# Mutating a minibinder against a bacterial LuxR-family regulatory protein

Target sequence: MKAPIAEFSRKYSLSKREQDVLTLLVSRIVNAEEISKRLGISQNTVRIHVKNINTKVGVRSKSEILSTFIGFLGTFYDIPQDLGSDLGIPLPPSARSGVDVVETN

Starting binder: SEKKRKFAENFFSRLENLAATGSEADRQVARAVMYSFHVLQIENGVESVADLPISDVIGLLEKLISVVSKRLGKDSPAAKLLKEALKEIKKLQ

Co-folded model of the target and the binder:
Amino acid sequence: MKAPIAEFSRKYSLSKREQDVLTLLVSRIVNAEEISKRLGISQNTVRIHVKNINTKVGVRSKSEILSTFIGFLGTFYDIPQDLGSDLGIPLPPSARSGVDVVETN
Amino acid sequence: SEKKRKFAENFFSRLENLAATGSEADRQVARAVMYSFHVLQIENGVESVADLPISDVIGLLEKLISVVSKRLGKDSPAAKLLKEALKEIKKLQ
């Protein structure tokens, strides 16, 4: 999971600590106290990082961060729709045509 | 747990290599396999593919082998990689 998290963090200009928080969120470690303990930072600092991730990604909740990341994985792996259907893979909508920004990274 | 970690590291290393050096069809399948395991990891709420239940890994591998063998042939590099991984993970049951 390191490579897709690193590329997602590059796309949305996440700081190193925000990337560390994202890594835990993707593992469904969403409690600020547990994140605080794992990263050795205060709970208030965790809340600031989550707020900053929300702002940079353009979402309003940890649940939406996760949904956005799952959609991003489909883009990151560049899977053809017919192969995804054969494998029963939930792929993001084709509206990802705004991906031109990702291709310039 | 160390055996499961080594399995996952070796498995993804081989998938990444196939995605970089394989035929176009094998590269696409290698990426789709990595995607499938990462989605399963997120759905299970575990920190690594290595932490997935062995039964879930076996189930996903069996499904992937079926689809990939039909699409690329049972002797394709992608199909062989998946079959070898299935044999390896079954030893850990």

Every structure and binding outcome here is a computational prediction rather than a measurement.

## Step 1: Gln28Met/Gln41Glu/Ile42Leu/Leu64Gln

Q: What happens when these four interface residues of the binder change together?

A: Predicted affinity is far lower, so the starting design remains the parent. Originally, Gln28 touches the target's Pro80, Gln41 its Met1 and Leu64 its Leu87, while Ile42 nestles among its Met1, Val26, Phe69 and Ile70. The mutant cannot be placed reliably on the target, leaving the culprit unknown.

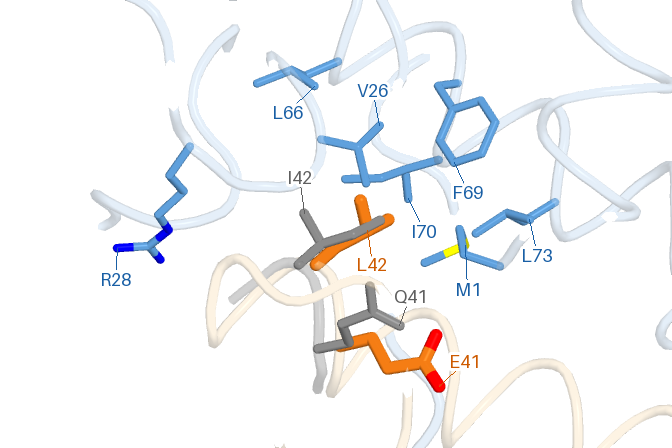
Ile42Leu and Gln41Glu, with old side chains in gray and new ones in orange, and the target's Met1, Val26, Phe69 and Ile70 in blue. These views use one predicted model apiece and draw its polar contacts as dashes; the description keeps to bonds found in a majority of the models.

## Step 2: Gly45Tyr/Glu47His

Q: How do two aromatic rings fare in the loop after helix 2?

A: They are predicted to diminish binding sharply and are dropped. Tyr45 leans on the target's Arg28, and His47 hydrogen-bonds to its Ser27. However, Glu47's salt bridge to target Arg38 and Ile42's backbone hydrogen bond to target Arg28 both disappear, probably outweighing those gains.

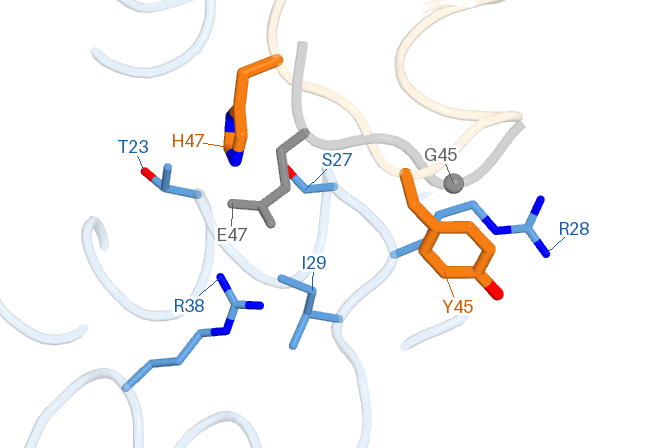
Glu47His and Gly45Tyr with the target's Ser27, Arg28 and Arg38.

## Step 3: Tyr35Phe/Ile54Val

Q: What comes of removing a hydroxyl from helix 2 and a methyl from helix 3?

A: The pair is predicted to be neutral, and the parent stays. Phe35 loses the hydrogen bond to the target's Pro90 backbone but still packs against its Leu73, Gly74, Tyr77, Ile79, Ile89 and Leu91, suggesting that the ring matters most. Position 54 lies off the interface.

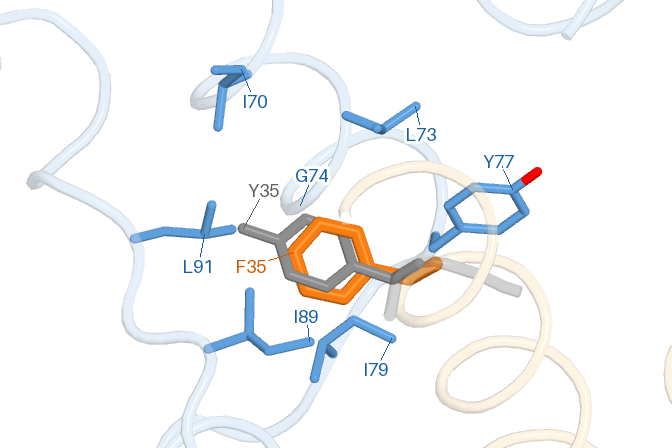
Tyr35Phe with the target's Leu73, Tyr77, Ile79 and Ile89.

## Step 4: Ala8Leu

Q: What does a larger side chain do in helix 1?

A: It is predicted to boost binding, and this design becomes the parent. The contacts offer no explanation: neither residue steadily touches the target, and a few interactions elsewhere actually fade. Leucine may help the binder's own packing.

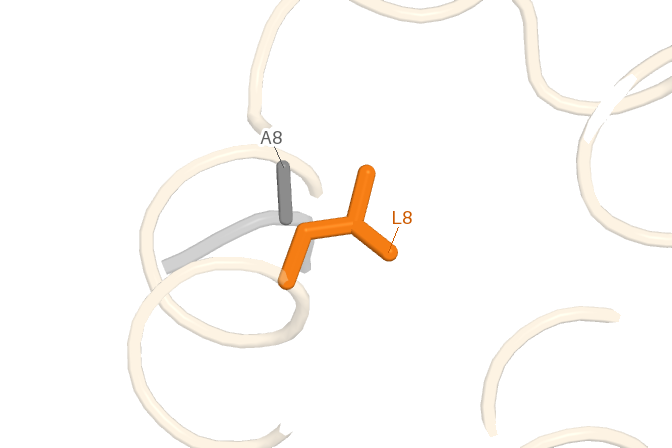
Ala8Leu, with no target residue near enough to draw.

## Step 5: Ala19Gln/Ala32Ser/Gly45Lys/Arg71Lys

Q: How does this set of polar side chains compare with the parent?

A: It is strongly disfavored by the calculation and discarded. Ser32 loses alanine's contact with the target's Ile79, and Lys45 brings a positive charge close to its Arg28. A hydroxyl in a greasy patch and charge repulsion are both plausible costs. Lys71 preserves the salt bridge to target Asp82, while position 19 stays clear of the interface.

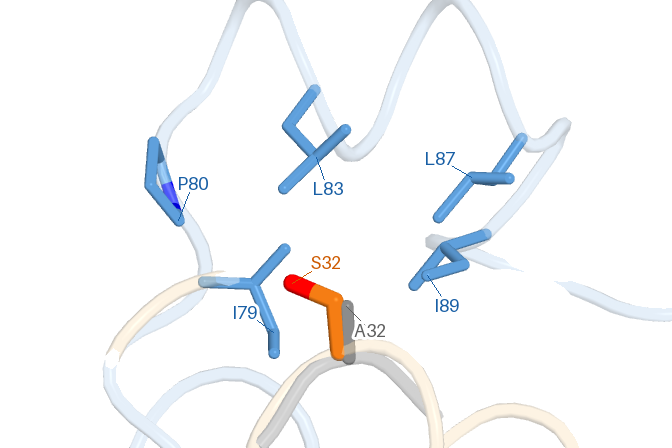
Ala32Ser with the target's Ile79 and Leu83.

## Step 6: Gln28Glu/Val39Leu

Q: What follows from adding an acid and a longer hydrophobe to helix 2?

A: The result is expected to be a stronger binder, and both mutations are carried forward. Glu28 keeps the contact with the target's Pro80 and adds a salt bridge to its Arg96. Where Val39 only grazed target Ile70, Leu39 reaches target Ile89 and Pro90. Either could account for the gain.

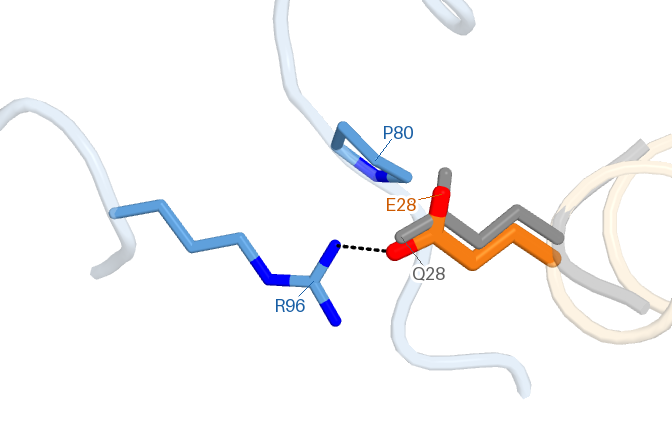
Gln28Glu with the target's Pro80 and Arg96.

## Step 7: Phe37Met/Ile54Val/Ser55Lys/Ser66Glu

Q: What is the effect of these four mutations outside the interface?

A: Together they are predicted to be beneficial, giving a new parent. None makes a lasting target contact, so the effect is presumably indirect. Elsewhere, Val29, Tyr35 and His38 pick up the target's Leu83, Leu91 and Pro4, respectively, while Glu28 loses its salt bridge to target Arg96.

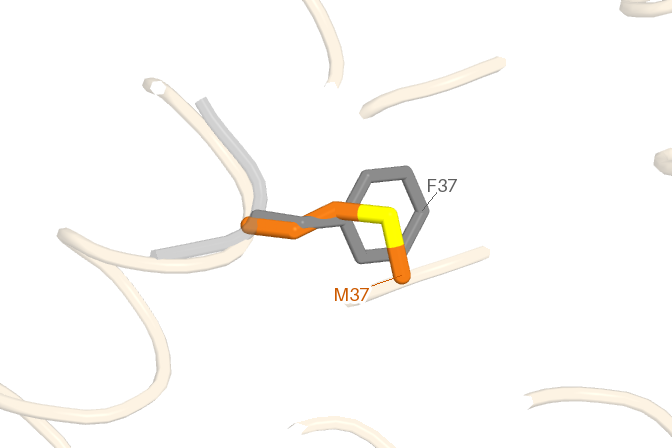
Phe37Met, with no target residue within drawing range.

## Step 8: Glu28Asp

Q: Does the length of this acid matter?

A: Predicted affinity is about the same, so Glu28 stays. Both side chains rest against the target's Pro80, a contact that apparently needs no extra reach.

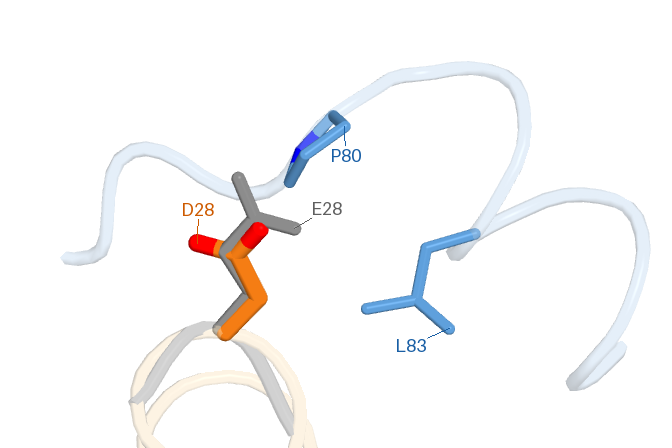
Glu28Asp with the target's Pro80 and Leu83.

## Step 9: Arg31Ile/Arg71Met

Q: What if two arginines become hydrophobic?

A: The mutant is expected to be a much weaker binder and is set aside. Ile31 still touches the target's Tyr77 but cannot hydrogen-bond to the backbone of its Tyr77 and Asp78. Met71 retains target Leu83 but gives up salt bridges to target Asp82 and Asp86. Packing alone seems a poor substitute at one or both sites.

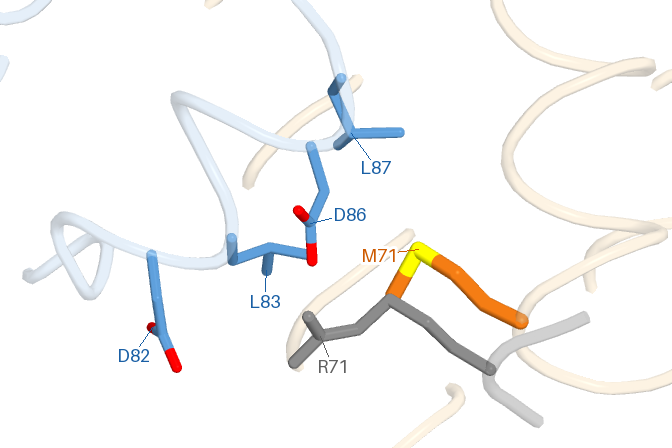
Arg71Met with the target's Asp82, Leu83 and Asp86.

## Step 10: Arg71Lys

Q: How does lysine alone perform at this helix 3 position?

A: The swap is predicted to be neutral, and Arg71 is retained. Lys71 lacks the bridge to the target's Asp82 but pairs with its Asp86 and packs against its Leu83. Either long, positive side chain appears to suit this acidic patch.

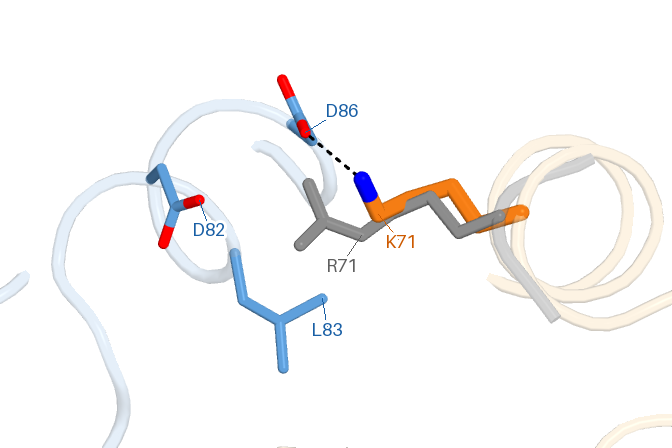
Arg71Lys with the target's Asp82, Leu83 and Asp86.

## Step 11: Leu39Met

Q: What does a more flexible hydrophobe do here in helix 2?

A: Predicted binding hardly moves, and the parent is unchanged. Met39 trades leucine's contact with the target's Pro90 for one with its Ile70, seemingly an even exchange.

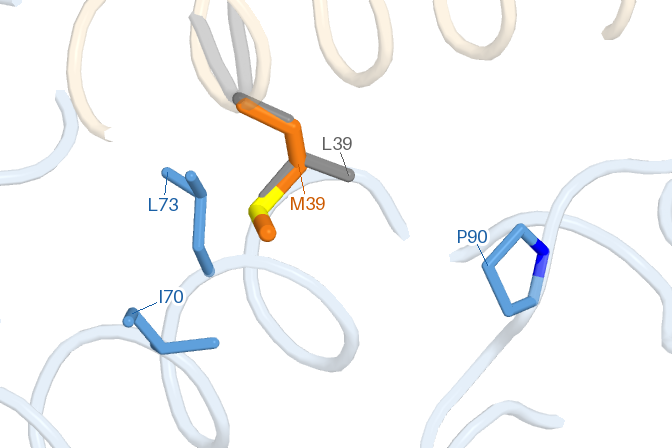
Leu39Met with the target's Ile70, Leu73 and Pro90.

## Step 12: Phe11Leu/Val29Ala/Val54Ile/Leu64Ala

Q: What happens when hydrophobic residues are resized across all three helices?

A: The calculation neither favors nor disfavors the set, which is not adopted. Ala29 and Ala64 only brush the target's Leu83 and Leu87, where their larger predecessors packed. Ala32 regains target Leu83, perhaps compensating. Positions 11 and 54 have no stable target contact.

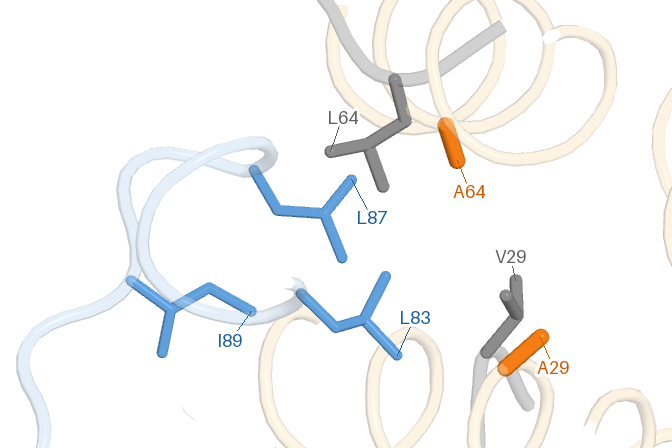
Leu64Ala and Val29Ala with the target's Leu83 and Leu87.

## Step 13: Glu28Lys/Gly45Tyr

Q: How does a charge reversal combine with a ring in the loop?

A: The combination is predicted to be highly deleterious and is rejected. Lys28 still touches the target's Pro80, and Tyr45 packs against and hydrogen-bonds to its Arg28. Meanwhile, Arg31 loses its hydrogen bond to target Asp78, and Val29 and His38 lose some packing. Tyr45 also appeared in step 2, making it a suspect, though Lys28 cannot be cleared.

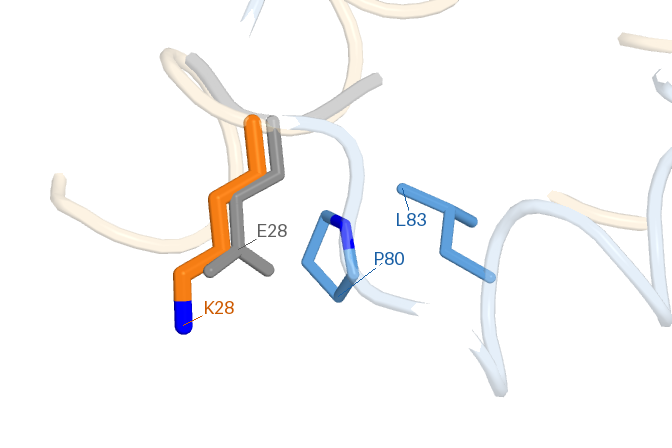
Glu28Lys with the target's Pro80 and Leu83.

## Step 14: Leu39Met/Gln41Tyr/Val46Asn/Leu64Val

Q: What do these changes in helix 2, the loop and helix 3 add up to?

A: Predicted affinity is much lower, so the parent stands. Tyr41 keeps the target's Met1 and adds a hydrogen bond to its Ser27, but neighboring Ile42 loses target Phe69, and Met39 has little to pack against. Asn46 skims target Ser27 as valine did, and Val64 retains target Leu87. Since Met39 was tolerated alone, the bulky Tyr41 is one possible cause.

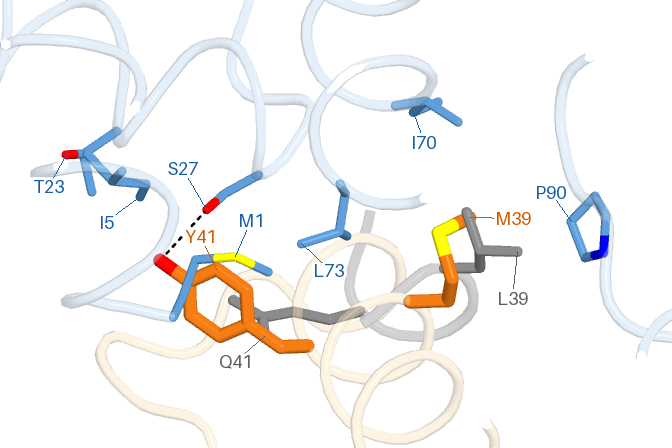
Gln41Tyr and Leu39Met with the target's Met1, Ser27, Leu73 and Pro90.

## Step 15: Tyr35Phe

Q: What does removing this hydroxyl do on its own?

A: It is predicted to leave binding essentially unchanged, and Tyr35 stays. Phe35 loses the hydrogen bond to the target's Pro90 and contact with its Ile79 and Leu91, but still sits against its Leu73, Gly74, Tyr77 and Ile89. As in step 3, the ring seems sufficient.

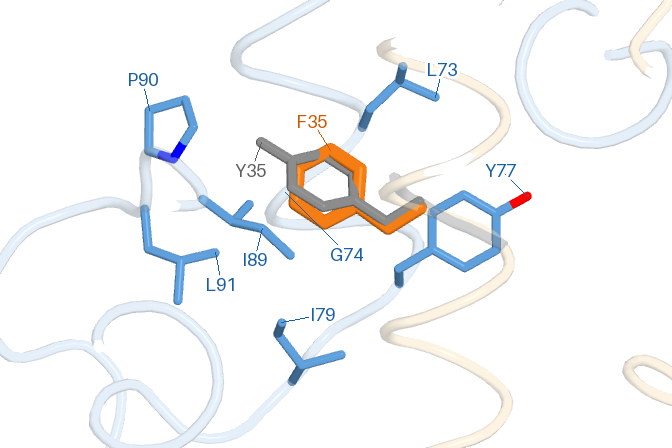
Tyr35Phe with the target's Leu73, Tyr77, Ile89 and Pro90.

## Step 16: Ser23Ala/Leu64Ala

Q: How do alanines fare in the first loop and helix 3?

A: This design is expected to bind about as well as the parent, which is kept. Position 23 is away from the interface, and Ala64 largely lets go of the target's Leu87. As in step 12, that contact looks dispensable.

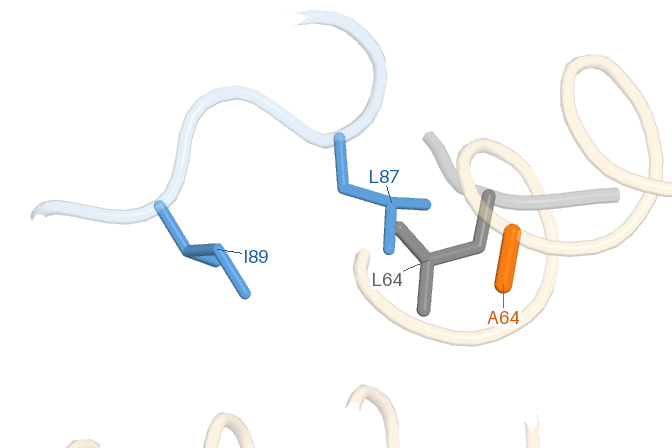
Leu64Ala with the target's Leu87 and Ile89.

## Step 17: Gln41Arg/Lys63Glu

Q: What results from a new positive charge in helix 2 and a negative one in helix 3?

A: The pair is predicted to diminish binding and goes no further. Arg41 exchanges packing on the target's Met1 for a hydrogen bond to its Ser27. His38 and Ile42 also lose Met1, and Ile42 loses target Val26, suggesting a disturbed hydrophobic cluster despite new contacts elsewhere. Glu63 gives up only a faint contact with target Leu87 and Gly88, but may contribute.

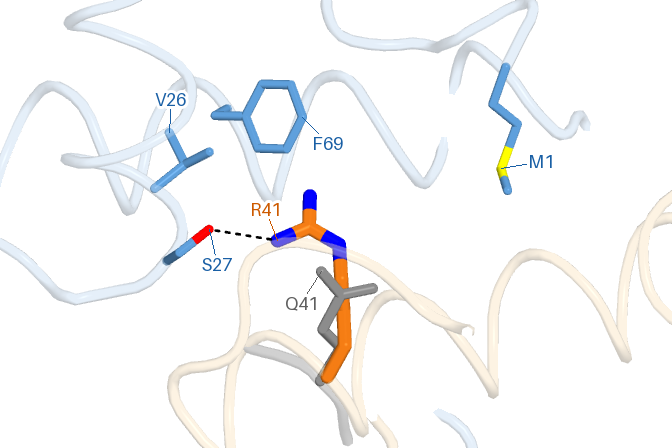
Gln41Arg with the target's Met1, Val26 and Ser27.

## Step 18: Glu47Asp

Q: Does the length of the loop's acid matter?

A: Aspartate is disfavored by the calculation, so Glu47 remains. Asp47 hydrogen-bonds to the target's Ser27 instead of forming a salt bridge with its Arg38. The charge is the same, but the shorter side chain probably cannot reach.

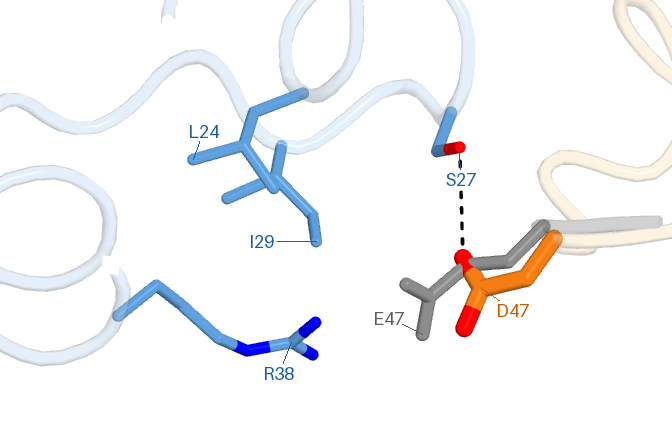
Glu47Asp with the target's Ser27 and Arg38.

## The resulting design

The best design is the parent from step 7, carrying Ala8Leu/Gln28Glu/Phe37Met/Val39Leu/Ile54Val/Ser55Lys/Ser66Glu. Its interface is modelled with confidence, and its predicted affinity is far higher than the starting binder's.

Final binder: SEKKRKFLENFFSRLENLAATGSEADREVARAVMYSMHLLQIENGVESVADLPVKDVIGLLEKLIEVVSKRLGKDSPAAKLLKEALKEIKKLQ

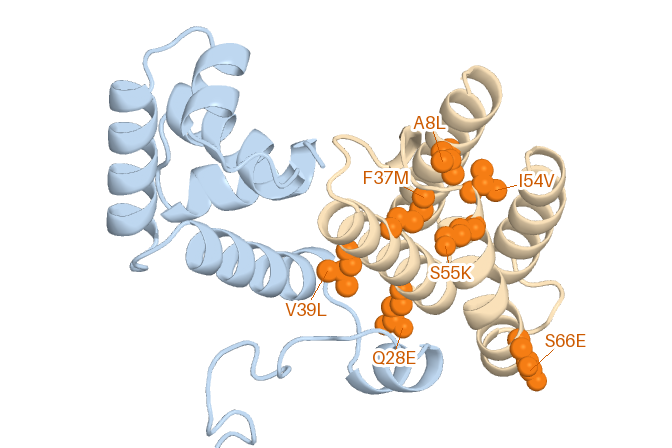
The whole final complex, with the target in pale blue, the binder in pale orange and side chains that differ from the start as orange spheres.

## What this target wants from a binder

The predictions favor a hydrophobic face on binder helix 2. An aromatic ring at 35, tyrosine or phenylalanine, lies against the target's Leu73, Tyr77 and Ile89. Ile42 fills the patch around target Val26, Phe69 and Ile70, with His38 and Gln41 covering target Met1. Leucine or methionine suits position 39.

Around that face, they favor well-placed charges: glutamate at 47 to reach the target's Arg38, arginine or lysine at 71 for its Asp82 and Asp86, and probably Arg31 for its backbone at Tyr77 and Asp78. Position 28 accepts either acid, and 64 tolerates alanine. Mutations away from the interface can also raise predicted affinity.

The calculations argue against shortening Glu47. With less certainty, because these mutations came in groups, they also argue against bulky replacements for Gly45 or Gln41, serine at 32, and making both Arg31 and Arg71 hydrophobic. A new hydrogen bond to the target's Ser27 never made up for what was lost alongside it.